# Fitting an antibody to an acidic surface of Tir

This site on the bacterial molecular chaperone Tir poses a problem of charge and solvation. Carboxylates such as Asp23, Glu26, Glu27, Asp44 and Glu46 lie alongside hydrophobic strand residues, including Leu28, Ile30 and Val42. A binder that covers them displaces water from charged groups and must compensate for that loss. Every structure and effect on binding described here is predicted by computation rather than measured.

Target sequence: MVDKFNLIKGFLNDMEISITKEDKAEELVIVEDEENGIKNLVIDCEAPIVVLEQVIMKVPQNKNTLYKRLLQLNRELVHGAFVVDEAETYIIFRDTLQLENLDRNELEGSIHALTLALSEYGSELLEYV

Starting antibody Fv: VH: EVQLVQSGAEVKKPGESLKISCKGSGYTLTDSFSGWVRQMPGKGLEWMGIIRLDSSNIRYSPSFQGQVTISADKSITTAYLQWSSLKASDTAMYYCAREVKRGGKRIYHWGQGTLVTVSS VL: DIVMTQTPLSSPVTLGQPASISCRSSQSPDFIPRYSNLYWLQQRPGQPPRLLIYEVKVLFSGVPDRFSGSGAGTDFTLKISRVEAEDVGVYYCMQRLFSLTTFGGGTKVEIK

Backbone model:
């Protein structure tokens, strides 16, 4: 497990993505690449998977039409999905990868999918605020 | 049903060692933390530290680093709190608090407490 | 390091009247409940703590709906709409930020 966590940190350094916080007890890092929309992205080793999560926005008061739209958008995402927490506080981008055999291409692809989702749909989501 | 059963009350003298336990049942152990909480007589709750049961990763609160040892045996879903040399000021109630993860939620369950009395 | 400040320290309340307890965190992290979570605990006299609320406002199973939680950012509130005799005890907020966990100082609710 520690070897896989260190592997992920190595991939992030190779991608020149900034690790802003590390929590060794949780085996996770928080990363930033603001030019590409990556802000407070959590990358969490929870065997047998790696979880990637970033808060996108707070749930607006007129939430029901947004939820339907997010489900439709999820069909178009390259990886991951827009999700909501149980308390309906946040809209979250979430992706999971298998930890066994994880390579840079898979990690980079997941992070890039977040960048693409924000680039393509960010302005539309802001209209619900 | 999640249950946490702590070891029984202890009466000790200063300088003695002690190891108390907290055994969990009623859930599947995956990625869960077990914490120890001190409550001195008439005082509030204080986190002492936590251990991730699956990996034995530990984080101590700063005021307890080096003062106690936290350990676990995940094969029996049990966490331990240990002193090498007790002081009278260690007299307190000690609770275990266990985080159980289910469906993306992190729920804390509490043991019944272990009263430790250290007096000559 | 997180500091959790609870007010008031003591809340004497007439039976059937509301009680309100505030908790302020020294940090305002913008993370989801999986990594940043705010809990409310109740400790009745002579008993261990018990969970009332997780994720700021979600009632734990078996907790009466006269309890409610609210808040965002750094400011959180526990309310009891109608205090009953069984509600006497000390109430704690507890914040988890990744592996860091911190209690508030506690608020004693008592019947006057």
């Amino acid at each position: 497990m520690v070897d896989k966590f260190n592997l992920i940190k190595g991939f992030l350094n190779d991608m020149e993505i900034s690790i802003t916080k590390e929590d060794k007890a949780e085996e996770l890092v928080i990363v930033e690449d603001e030019e590409n929309g990556i802000k407070n992205l959590v990358i969490d080793c929870e065997a047998p998977i790696v979880v990637l999560e970033q808060v996108i926005m707070k749930v607006p008061q007129n939430k029901n039409t947004l939820y339907k739209r997010l489900l439709q958008l999820n069909r178009e995402l390259v990886h991951g999905a827009f999700v909501v927490d149980e308390a309906e506080t946040y809209i979250i981008f979430r992706d999971t990868l298998q930890l066994e055999n994880l390579d840079r291409n898979e990690l980079e692809g997941s992070i890039h999918a977040l960048t693409l989702a924000l680039s393509e749909y960010g302005s539309e989501l802001l209209e619900y605020v | 049903e999640v249950q946490l059963v702590q070891s029984g009350a202890e009466v000790k003298k200063p300088g003695e060692s002690l190891k108390i336990s907290c055994k969990g049942s009623g859930y599947t152990l995956t990625d869960s933390f077990s914490g120890w909480v001190r409550q001195m007589p008439g005082k509030g709750l204080e986190w002492m530290g936590i251990i991730r049961l699956d990996s034995s990763n530990i984080r101590y609160s700063p005021s307890f680093q080096g003062q106690v040892t936290i350990s676990a045996d995940k094969s029996i879903t049990t966490a331990y709190l240990q002193w090498s040399s007790l002081k009278a000021s260690d007299t307190a109630m000690y609770y275990c608090a266990r985080e159980v993860k289910r469906g993306g939620k992190r729920i804390y369950h509490w043991g019944q407490g272990t009263l430790v009395t250290v007096s000559s | 390091d997180i500091v959790m400040t609870q007010t008031p320290l003591s809340s004497p309340v007439t039976l059937g009247q509301p009680a309100s307890i505030s908790c302020r965190s020294s940090q305002s992290p913008d993370f989801i409940p999986r990594y940043s979570n705010l809990y409310w605990l109740q400790q009745r006299p002579g008993q261990p703590p018990r969970l009332l609320i997780y994720e700021v406002k979600v009632l734990f199973s078996g907790v009466p709906d006269r309890f409610s939680g609210s808040g965002a950012g750094t400011d959180f509130t526990l309310k009891i709409s109608r205090v009953e005799a069984e509600d006497v005890g000390v109430y704690y907020c507890m914040q988890r930020l990744f592996s860091l966990t911190t209690f508030g100082g506690g608020t004693k609710v008592e019947i006057k």

Numbering is sequential along each chain. Antibody residues are marked heavy-chain or light-chain, and unmarked residues belong to Tir. Each variant is compared with its parent sequence, the best design up to that point.

## The acidic groups from Asp23 to Glu46

After light-chain Y35F+S99T, the antibody is predicted to hold Tir more loosely than the parent sequence does. The CDR-L3 threonine preserves the serine's hydrogen bonds to Asp23. In CDR-L1, phenylalanine still rests against Leu28, Val42 and Asp44 but lacks the hydroxyl that bonded to Asp44. A polar tip may be useful here, although the mutations are not tested separately.

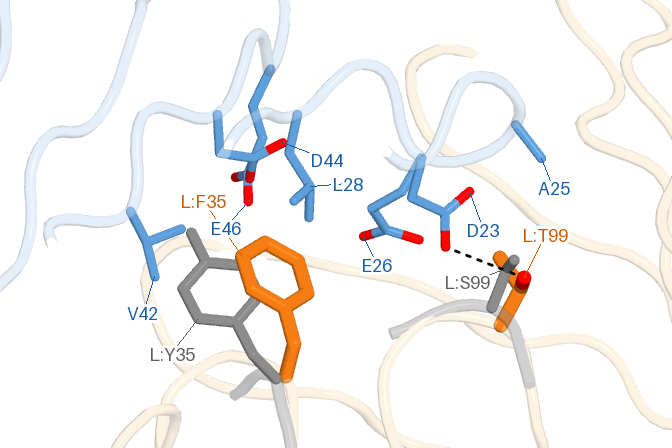
Light-chain Y35F+S99T near Asp23, Leu28 and Asp44, with old side chains gray, new ones orange and target residues blue. Dashes in these pictures mark polar contacts in a single prediction; a bond that most other predictions lack is treated as absent in the text.

For heavy-chain R52Y+R59Y with light-chain S99Y, the computed change in binding is a decrease. The CDR-H2 arginines give up salt bridges to Glu27 and Asp23, and the light-chain serine's bonds to Asp23 disappear. The pose shifts, with the heavy-chain tyrosines against Ala25 and heavy-chain Tyr52 bonded to Glu26. Neutral rings seem to compensate poorly for the lost polar contacts.

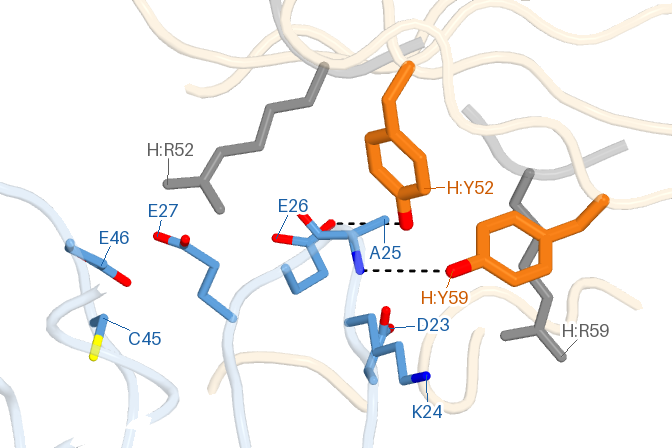
Heavy-chain R52Y+R59Y with Asp23, Ala25, Glu26 and Glu27.

Carrying heavy-chain R106L and light-chain R96I+S99G, the antibody is essentially unchanged in predicted binding, and the parent sequence stays. The arginines' salt bridges to Glu26 vanish, as do the heavy-chain arginine's bridge to Glu46 and the serine's bonds to Asp23. However, heavy-chain Lys101 in CDR-H3 now pairs with Glu26 and Asp44, suggesting that neighbouring cations can cover for one another.

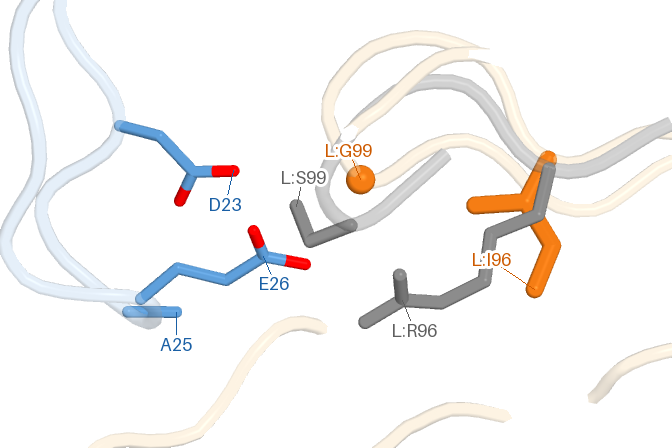
Light-chain R96I+S99G with Asp23, Ala25 and Glu26.

With heavy-chain K101Y and light-chain Y35K+F98A, the modelled grip is about as tight as that of the parent sequence, which is retained. Heavy-chain position 101 loses its bridge to Glu46, and the alanine gives up the phenylalanine's broad contact with Leu28, Ile30 and their neighbours. Light-chain Lys35 may offset this by pairing with Glu26, Asp44 and Glu46.

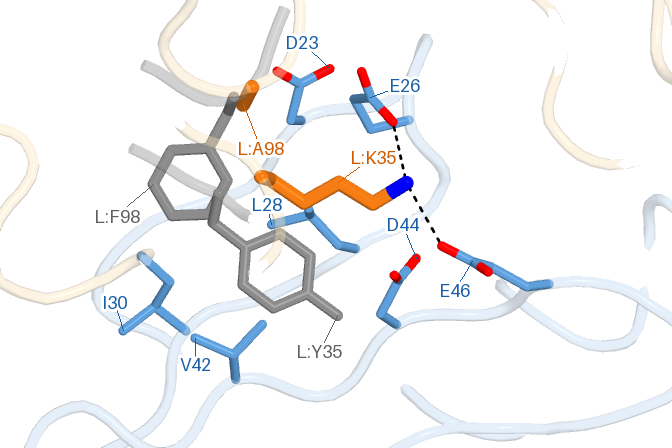
Light-chain Y35K+F98A with Glu26, Leu28, Ile30, Asp44 and Glu46.

## The strand surface and its margins

Light-chain F31D brings a predicted increase in binding and is carried forward. This CDR-L1 position leaves Ile30, Asn40 and Val42 and lies against Tyr90 instead. In later models the aspartate also hydrogen-bonds to Tyr90 and pairs with Lys58, which may explain how an added negative charge suits a largely acidic target. Because the mutation is made alone, the gain can be assigned to it.

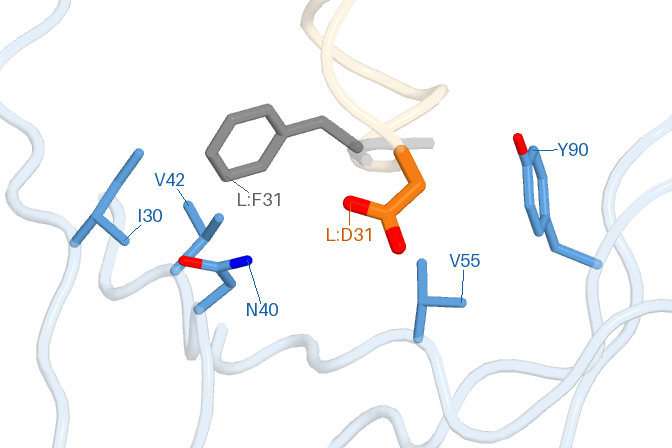
Light-chain F31D with Ile30, Asn40, Val42 and Tyr90.

Bearing heavy-chain D31N+E99M and light-chain F98L, the antibody is improved in computed binding and becomes the parent sequence. The heavy-chain mutations remove carboxylates near Glu46 and Glu26, and the new CDR-H1 asparagine bonds to the Ala47 backbone. The leucine keeps the phenylalanine's contact with Lys21 and Asp23 but not with Leu28 or Ile30. Some salt bridges to Asp23 and Glu46 lapse, while CDR-H3 gains hydrogen bonds. Relief of charge repulsion is a plausible cause, though no mutation is isolated.

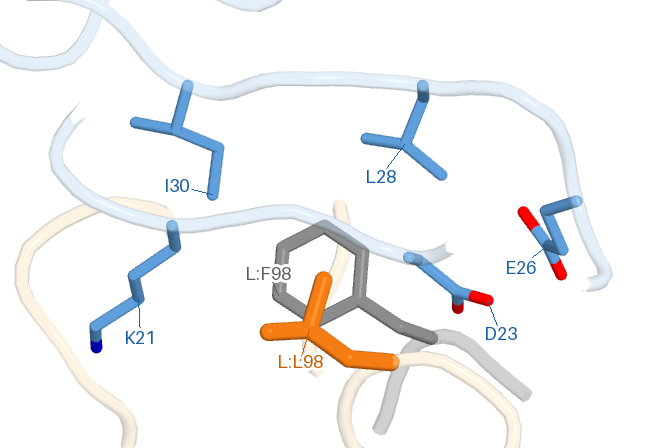
Light-chain F98L with Lys21, Asp23, Leu28 and Ile30.

After light-chain P33S, the antibody is expected to hold Tir about as tightly as the parent sequence, and the proline is kept. Serine only grazes Tyr90, where the proline ring rested, while heavy-chain Arg59 regains its bridge to Asp23. That ring contact therefore appears dispensable.

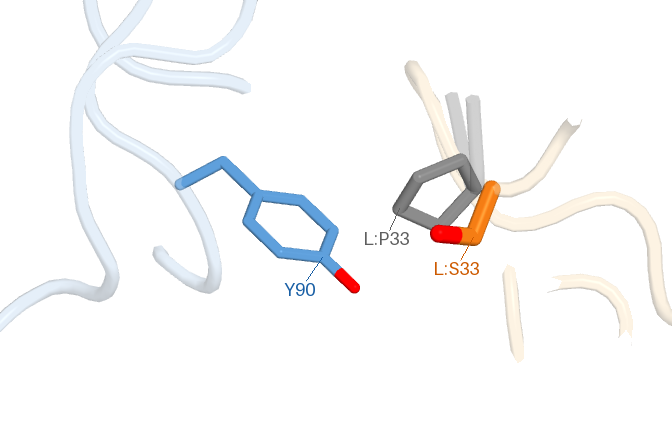
Light-chain P33S beside Tyr90.

## Around the Lys24 to Glu26 loop

For heavy-chain N57S+G104I with light-chain I32L, predicted binding decreases. The shorter CDR-H2 serine still meets Ala25 but loses the asparagine's hydrogen bonds to Glu27 and the Lys24 backbone. The CDR-H3 isoleucine adds bulk without a firm contact, and the light-chain leucine keeps Ile30 but loses Asn40. Any of these changes could contribute.

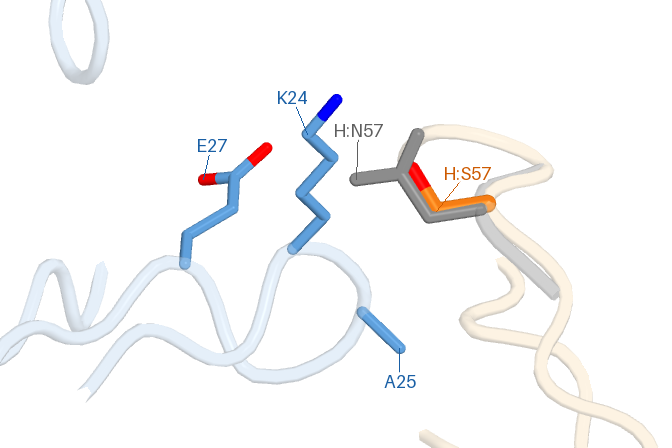
Heavy-chain N57S with Lys24, Ala25 and Glu27.

Carrying heavy-chain F33L and light-chain L97F, the antibody shows improved binding in the model, and both mutations enter the parent sequence. The CDR-H1 leucine fits against Ala25 and Glu26, whereas phenylalanine met only Glu26. Light-chain position 97 has no persistent target contact before or after, so any effect there is presumably indirect. A better fit to the loop is possible, but hydrogen bonds are lost elsewhere and the contacts do not fully explain the gain.

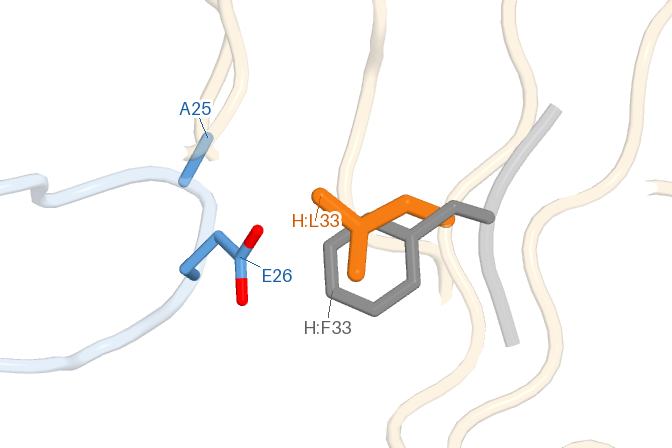
Heavy-chain F33L with Ala25 and Glu26.

After heavy-chain R52Y with light-chain D31V, the predicted hold on Tir is far looser than that of the parent sequence. Tyrosine bonds to Glu26 but forfeits the arginine's salt bridge to Glu27 and its bonds to the Glu26 and Cys45 backbones. Valine abandons Lys58 and Tyr90 and scarcely reaches Asn40. The large loss probably reflects the removal of charge pairs from separate parts of the site at once.

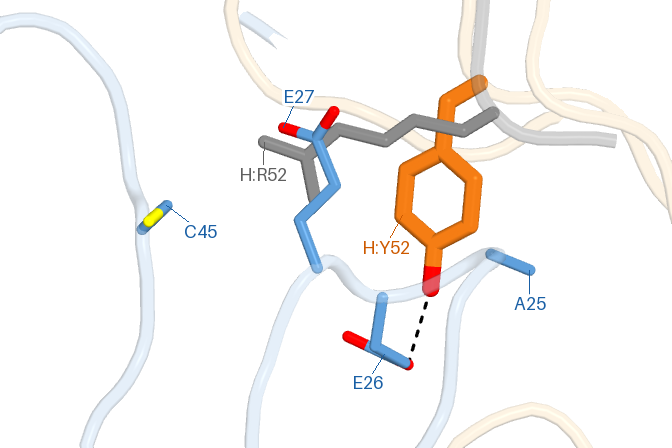
Heavy-chain R52Y with Ala25, Glu26, Glu27 and Cys45.

## CDR-L1 and the surrounding loops

The computed effect of heavy-chain G103R with light-chain Y35F is a decrease in binding. Where glycine hardly met Glu46, the arginine bonds to it through its own backbone but forms no salt bridge. The light-chain ring moves from Lys21 and Ile30 to Leu28, and light-chain Asp30 loses its bridge to Lys21. Here the parent's tyrosine has no bond to Asp44, so that bond cannot explain the decline.

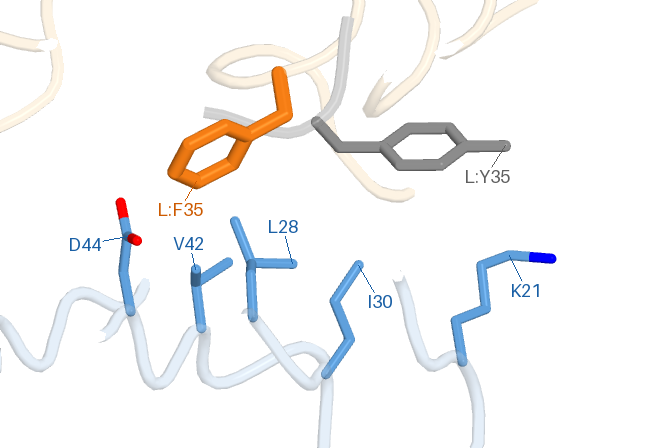
Light-chain Y35F with Lys21, Leu28, Ile30 and Asp44.

With heavy-chain T28S and light-chain R34P+L59R, the antibody is about unchanged in predicted binding, and the parent sequence stands. Heavy-chain position 28 and light-chain position 59 make no lasting contact with Tir. Proline removes the bridges from light-chain Arg34 to Asp44, Glu46 and Glu53, along with its repulsion from Arg94. The contacts do not account for this tolerance, a reminder that a well-connected residue need not be essential.

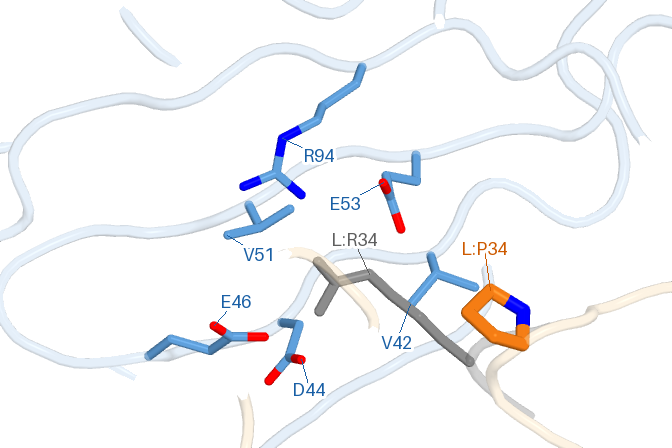
Light-chain R34P with Asp44, Glu46, Glu53 and Arg94.

After light-chain I32L+P33A, the antibody is modelled as holding Tir more loosely than the parent sequence does. Leucine meets Ile30 in place of Asn40, and alanine largely loses the proline's contact with Val55 and Tyr90. Since serine is tolerated in place of this proline, suspicion falls on the loss of the β-branched isoleucine, although alanine and serine need not behave alike.

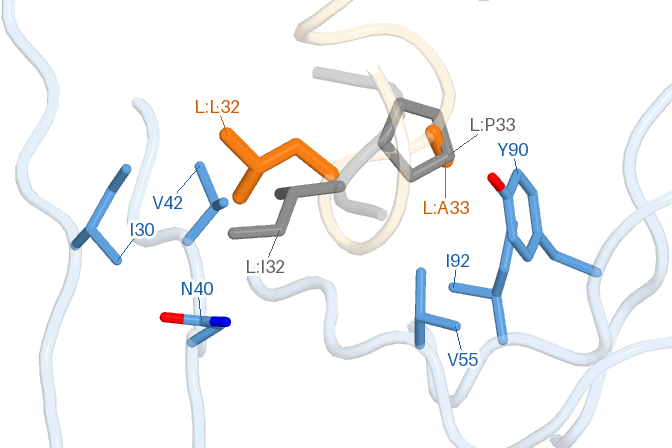
Light-chain I32L+P33A with Ile30, Asn40, Val55 and Tyr90.

## The flanks at Lys24 and Glu86

For heavy-chain N57Q with light-chain Y54K+V58Y, the prediction is a decrease in binding. The longer glutamine still touches Lys24 but no longer bonds to its backbone. The framework lysine loses the tyrosine's hydrogen bond and packing with Glu86, and the new CDR-L2 tyrosine keeps Glu86 but loses Ala87. Positive charge near an acidic loop apparently does not guarantee a useful contact.

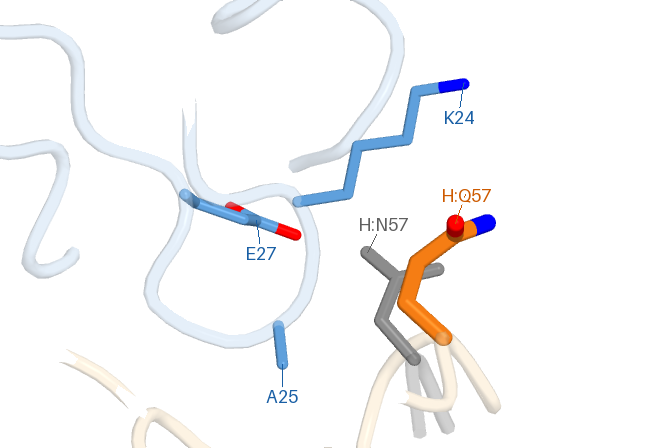
Heavy-chain N57Q with Lys24, Ala25 and Glu27.

## The interface as a whole

The best design combines heavy-chain D31N+F33L+E99M with light-chain F31D+L97F+F98L. It is predicted to bind far better than the starting antibody, and its interface is modelled with confidence.

Final sequence: VH: EVQLVQSGAEVKKPGESLKISCKGSGYTLTNSLSGWVRQMPGKGLEWMGIIRLDSSNIRYSPSFQGQVTISADKSITTAYLQWSSLKASDTAMYYCARMVKRGGKRIYHWGQGTLVTVSS VL: DIVMTQTPLSSPVTLGQPASISCRSSQSPDDIPRYSNLYWLQQRPGQPPRLLIYEVKVLFSGVPDRFSGSGAGTDFTLKISRVEAEDVGVYYCMQRFLSLTTFGGGTKVEIK

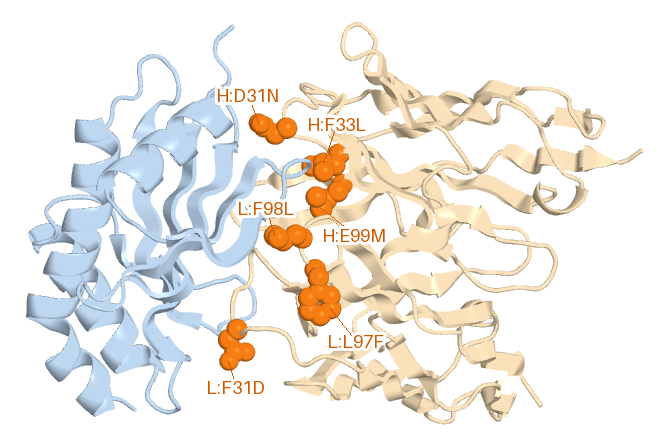
The final complex, with Tir pale blue, the antibody pale orange and side chains that differ from the start as orange spheres.

The predictions favor charges matched to their immediate surroundings. The clearest case is aspartate at light-chain position 31, facing Lys58 and Tyr90. Combined mutations support neutral side chains at heavy-chain positions 31 and 99, near Glu46 and Glu26, and leucine at heavy-chain position 33. They also favor keeping heavy-chain Arg52 for Glu27, heavy-chain Asn57 for the Lys24 backbone, light-chain Ile32 for Asn40 and light-chain Tyr54 for Glu86, along with a polar-tipped side chain at light-chain position 35. Light-chain Phe97 and Leu98 accompany gains, but their own contributions are unresolved.

Some salt bridges around Glu26, Asp44 and Glu46 appear expendable while other cations remain nearby. The substitutions to avoid, on these predictions, are tyrosine at heavy-chain position 52, leucine at light-chain position 32 and phenylalanine at light-chain position 35. None is tested alone, but each recurs only in variants predicted to bind more weakly.